How can a small helical protein cover a long patch of nonpolar side chains that has charged groups along its edges? That is the problem posed by this site on a bacterial DUF1465 family protein, and a two-helix minibinder of 63 residues is the starting point. All structures and outcomes here come from computation, and none has been measured.

Target sequence: MDENDPLGRGNTALIRGKLVESLYAESMLLADEARDYFETHPERAPGEIDAITRIGMSCEWLKTTTRLMHVIAWLLTQRAVNVGELTEAQAKLHDRMLGEAIPSDPAVCRSLPDEARLLIAASEQLFARALRLQDALASPRPVGQGPARALIERVQAMVG

Starting binder: MDLKEFFKNAKEIKKNIKKLKKRIKSDDGGHGDDDVKKARKLFKKFNKQVDQFEKKIKRLMKA

Each step mutates the running best and is compared with it. Mutated residues always belong to the binder, and the partners they touch belong to the target.

## Step 1: R23D

In helix 1, R23 lies against A73 and the like-charged R96, and hydrogen bonds to the backbone of A73 and D95. What does reversing its charge do?

The predicted effect is negative, and the binder cannot be placed with confidence. Aspartate might complement R96, but it probably lacks the reach and hydrogen bond donors needed here.

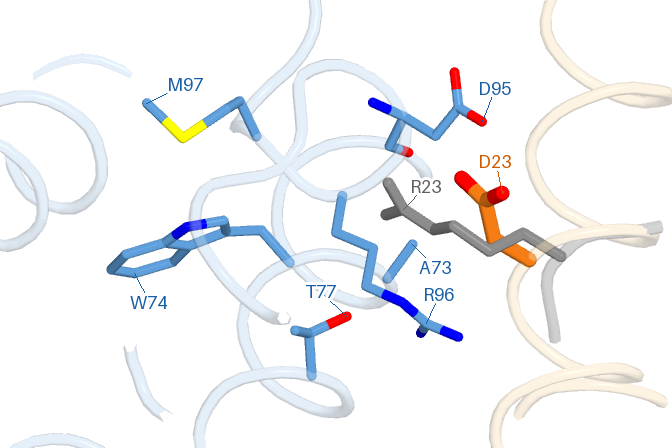
R23D near target A73, D95 and R96, with the old side chain gray, the new one orange and target residues blue. The close-ups each come from a single predicted structure, whose polar contacts are dashed; the text counts only contacts that most of the models share.

## Step 2: I13N

I13, in helix 1, nestles against L62, K63 and I102. How does polar asparagine fare there?

It comes out behind in the prediction, with no reliable placement on the target. Burying an amide among these carbon-rich side chains likely costs it favorable interactions with water.

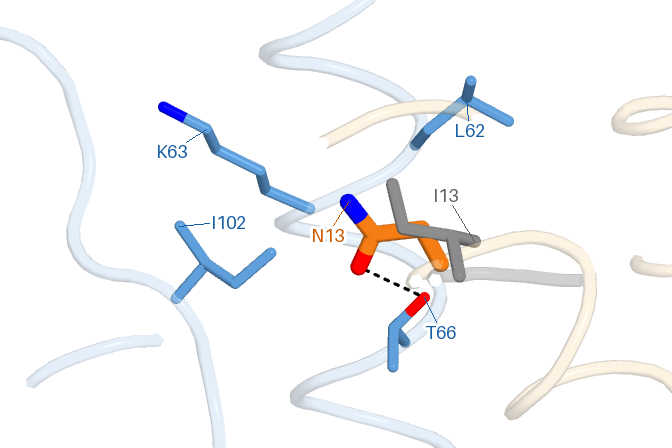
I13N with target L62, K63, T66 and I102.

## Step 3: V50A

V50, in helix 2, rests on L62. What happens when it shrinks to alanine?

The mutant comes out ahead in the prediction and becomes the running best. A50 only grazes L62, so the gain may reflect alanine's greater helix propensity or a less crowded fit.

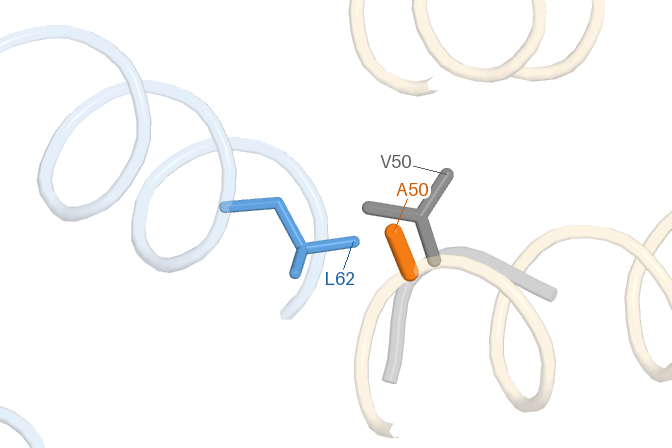
V50A beside target L62.

## Step 4: R23K

R23 now touches A73 and R96 and hydrogen bonds to the D95 backbone. How does lysine, with the same charge, compare?

The predicted effect is strongly negative, and the pose is uncertain. Together with R23D, this suggests that the site favors arginine's flat guanidinium group, which can donate several hydrogen bonds at once.

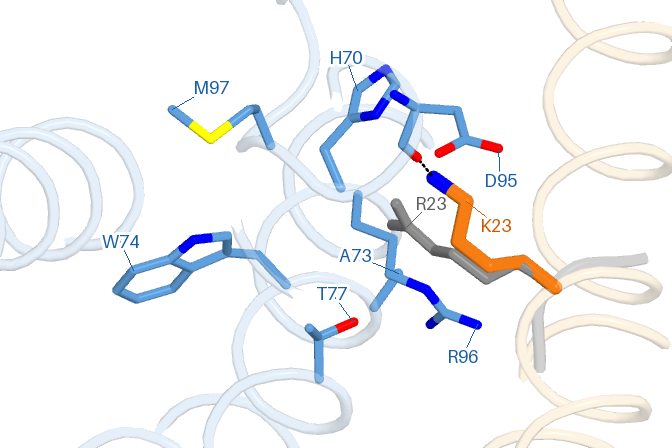
R23K among target A73, T77, D95 and R96.

## Step 5: G30I

G30, at the end of helix 1, just brushes E85. What follows from giving it an isoleucine side chain?

The predicted effect is positive, and G30I is carried forward. I30 also only brushes E85. Elsewhere, binder N16 gains a hydrogen bond to H70, while helix 2 loses packing against A31, R35 and R79. These contacts offer no clear explanation.

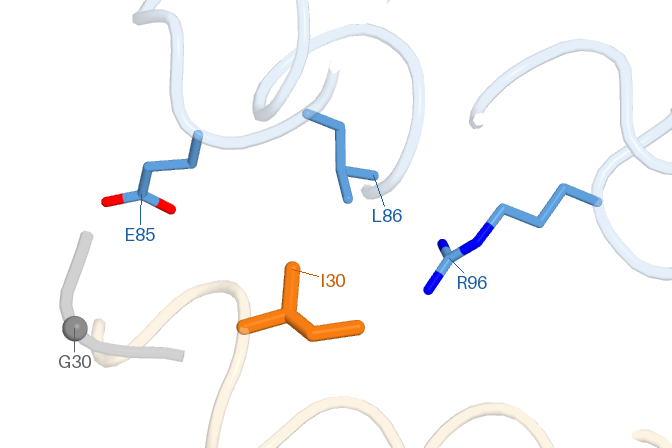
G30I near target E85, L86 and R96, with the old binder overlaid on the new pose.

## Step 6: D27L

D27, late in helix 1, forms a salt bridge with R96. What does swapping it for leucine do?

Leucine comes out ahead in the prediction and joins the running best. L27 settles on L76, and binder D35 regains its packing against R79. Covering nonpolar surface is probably worth more here than an ion pair that competes with water.

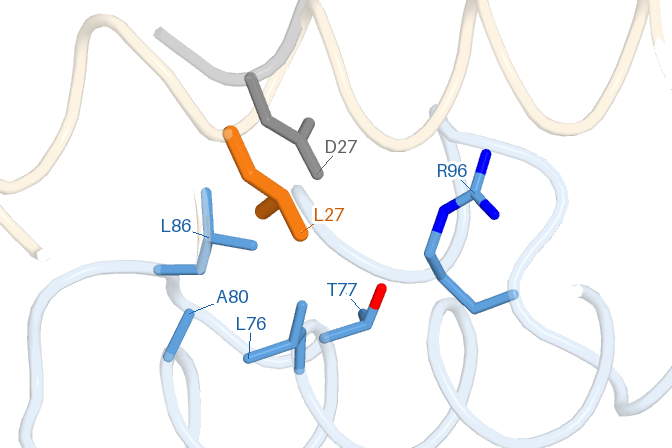
D27L with target L76, T77 and R96.

## Step 7: V36K

V36, early in helix 2, sits against L76. How does lysine do in its place?

It comes out far behind in the prediction. K36 hardly reaches L76, and binder I24 loses its contact with that leucine too. A charged side chain likely disrupts this nonpolar cluster.

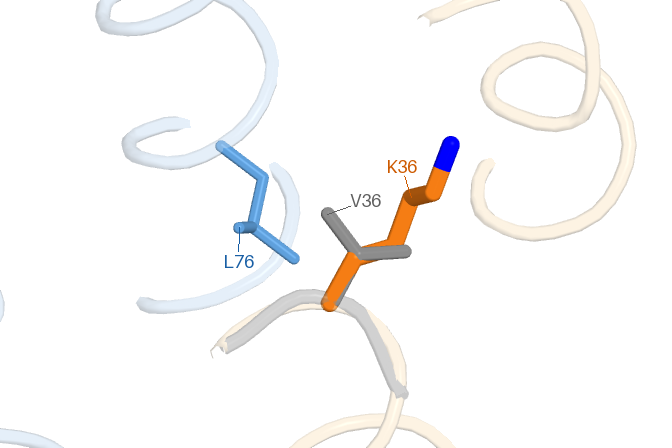
V36K beside target L76.

## Step 8: S26D and I57L

S26, in helix 1, has no lasting target contact, while I57, in helix 2, leans on I55. What do aspartate and leucine do together?

Their predicted effect is positive, and both enter the running best. D26 still has no stable partner and L57 stays on I55. Binder H31 picks up A80 and V83, while binder I24 leaves L76. That loop packing may help, but neither mutation can be credited alone.

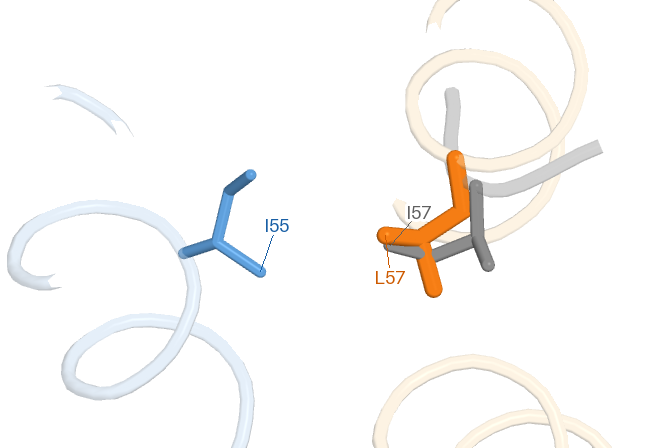
I57L beside target I55.

## Step 9: F6V and H31W

F6, in helix 1, covers I55, G56 and C59, and H31, in the loop, touches A80, V83 and E85. What if the first shrinks and the second grows?

The pair comes out behind in the prediction. V6 retains only C59, and W31 loses V83. Binder M1 gains contact with I52 and G56, but lost packing at either mutated position could explain the decline.

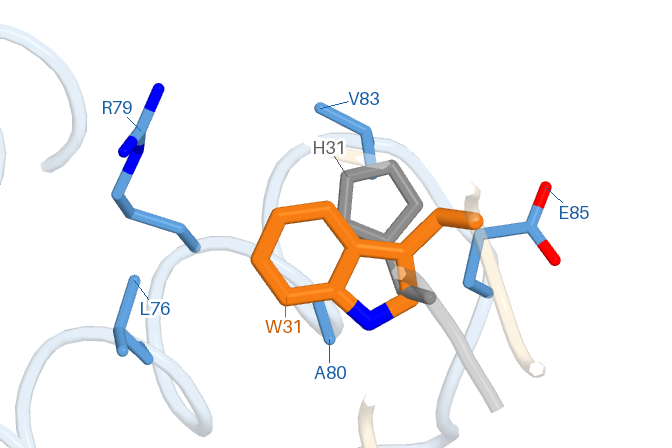
H31W among target A80, V83 and E85.

## Step 10: V36K

V36 still rests on L76. How does lysine fare now that the running best includes S26D and I57L?

Again the predicted effect is large and negative. K36 only skims Y24 and L76, binder H31 loses A80 and V83, and binder R23 exchanges its hydrogen bond to T77 for one to the D95 backbone. Both lysine steps suggest that L76 needs a nonpolar partner.

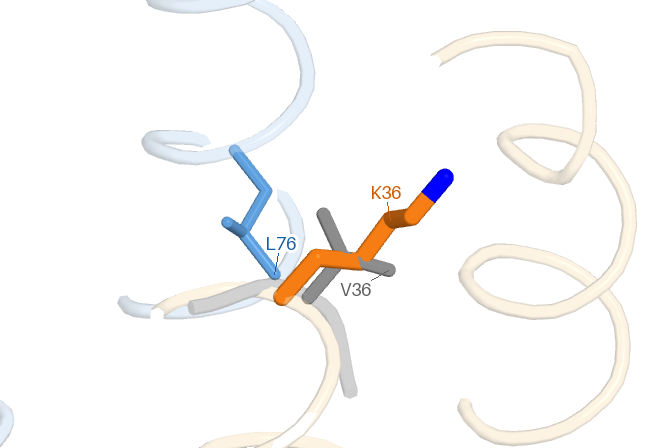
V36K next to target L76.

## Step 11: L20A

L20, in helix 1, lies across M69 and H70. What does trimming it to alanine do?

Alanine comes out behind in the prediction. It still touches both partners, but binder R23 loses hydrogen bonds to T77 and the R96 backbone, and binder V36 leaves L76. The smaller side chain may let the helix shift unfavorably.

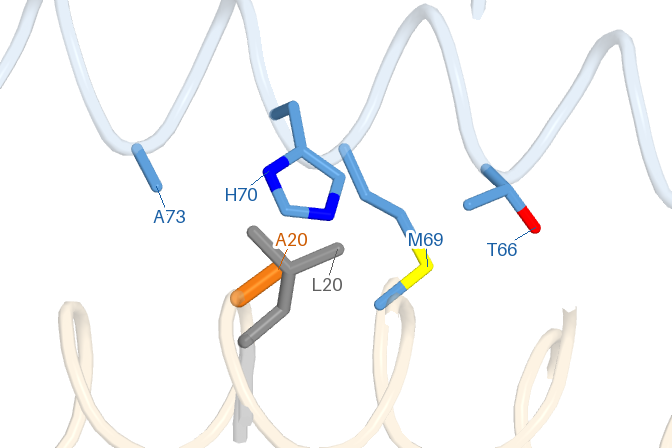
L20A with target M69 and H70.

## Step 12: N9L

N9, in helix 1, touches C59. How does nonpolar leucine compare?

The prediction is essentially unchanged, so N9 stays. L9 reaches K63 and I102 as well as C59, but binder I13 loses I102, so the gain and loss may cancel.

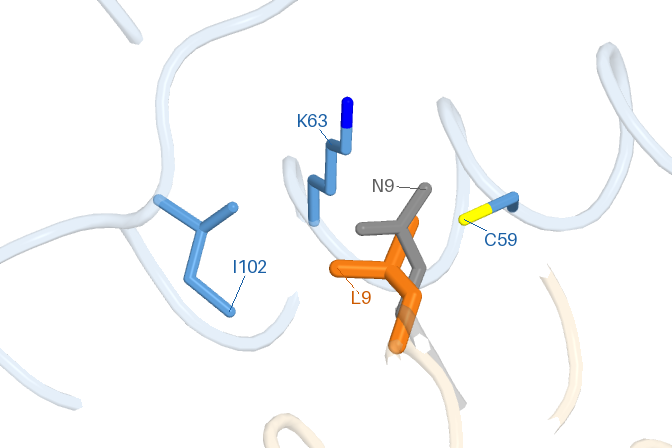
N9L with target C59, K63 and I102.

## Step 13: L20Y and F43I

L20 contacts M69 and H70, and F43, in helix 2, contacts M69 and I72. What happens when one gains a ring and the other loses one?

The predicted effect is strongly negative. Y20 adds contact with T66 and a hydrogen bond to H70, whereas I43 loses I72. Binder N16 and R23 lose their hydrogen bonds to H70 and T77, and binder I17 leaves M69. Packing around M69 is probably disturbed, though either mutation could be responsible.

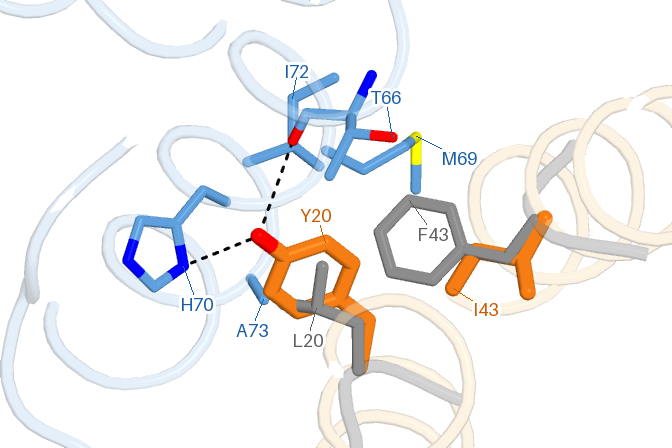
L20Y and F43I around target M69, H70 and I72.

## Step 14: M1E

M1, at the binder's N-terminus, lies against D105. What does glutamate do there?

It comes out far behind in the prediction. E1 makes no lasting contact with the target. Repulsion from D105 is plausible, though the contacts do not fully explain so large a drop.

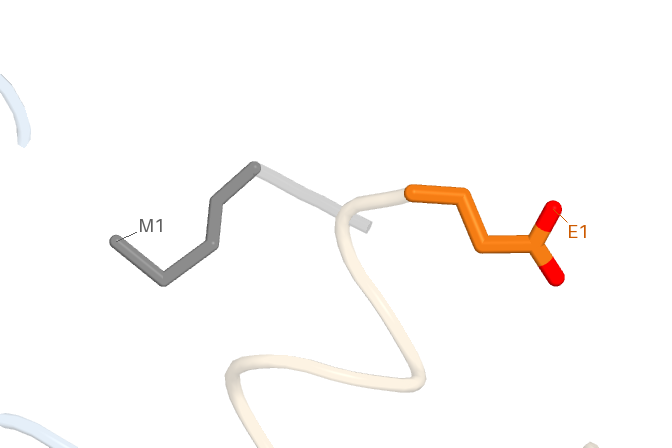
M1E with the old binder overlaid on the new pose and no target residue near enough to draw.

## Step 15: Q49A

Q49, in helix 2, lightly touches E39, W61 and L62. What comes of shortening it to alanine?

The predicted effect is neutral, and the running best keeps Q49. A49 retains only a faint contact with L62, suggesting that glutamine contributes little in this design.

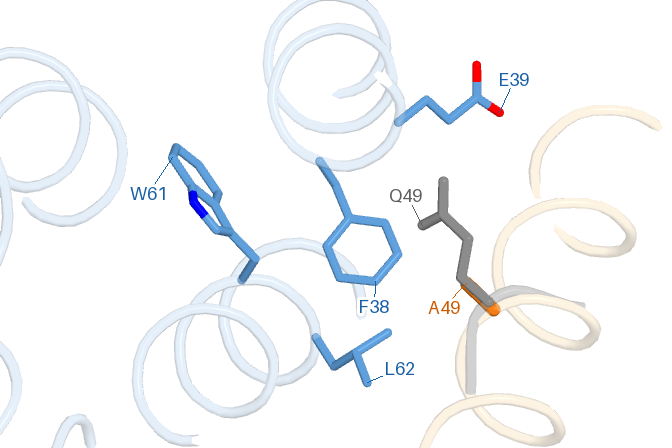
Q49A near target E39, W61 and L62.

## Step 16: K45R

K45, in helix 2, sits against the like-charged R35. How does arginine compare?

The two come out about level in the prediction, and K45 remains. R45 adds a salt bridge to E39 but stays close to R35, where repulsion may offset the gain.

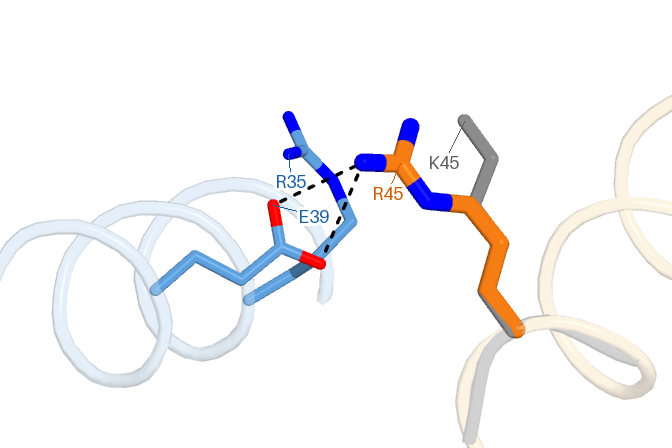
K45R with target R35 and E39.

## Step 17: L20P

L20 still lies on M69 and H70. What does proline do at this helical position?

The prediction hardly moves, and L20 is retained. P20 keeps both partners and binder N16 gains contacts with H70 and the E100 backbone, while binder R23 loses its T77 hydrogen bond and binder I30 leaves E85 and L86. Proline usually strains a helix, and the contacts do not explain why it is tolerated when alanine is not.

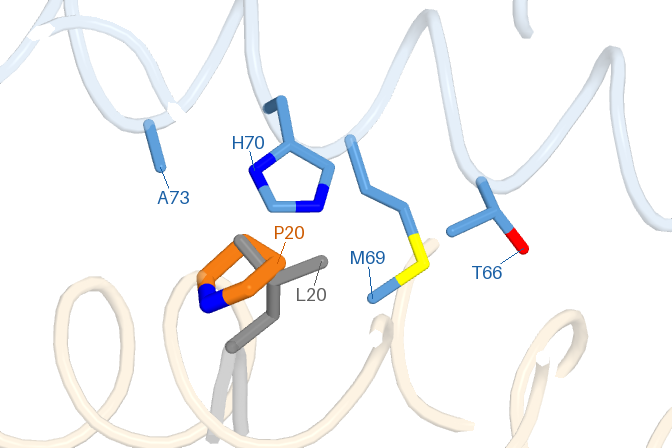
L20P with target M69 and H70.

## What the target wants

The overall best design carries D27L, G30I, V50A, S26D and I57L. It comes out far ahead of the start in the prediction, with a confidently modelled interface.

Final binder: MDLKEFFKNAKEIKKNIKKLKKRIKDLDGIHGDDDVKKARKLFKKFNKQADQFEKKLKRLMKA

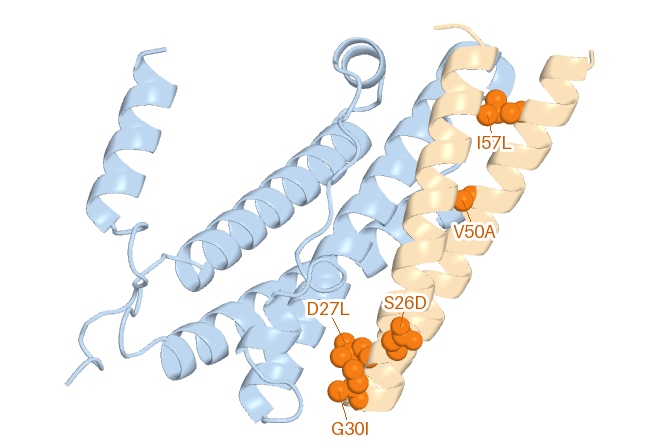
The final complex, with the target pale blue, the binder pale orange and side chains that differ from the start as orange spheres.

The predictions favor continuous nonpolar packing along the target's helices. Binder F6, F53 and L57 cover the region around I55 and C59, I13 meets L62 and I102, L20, F43 and F46 surround M69, and L27 and V36 cover L76. Small alanine is favored over valine at binder position 50, and isoleucine over glycine at 30.

Among polar contacts, the predictions favor arginine at binder position 23, which in the final model hydrogen bonds to T77 and the backbone of R96 and M97. Binder D33 and D35 also pair with R79, although neither is tested by mutation.

The changes to avoid, by these predictions, are lysine or aspartate at binder position 23, asparagine at 13, lysine at 36, glutamate at 1 and alanine at 20, along with the pairs F6V with H31W and L20Y with F43I. Positions 9, 45 and 49 tolerate the substitutions tried, but offer no predicted gain.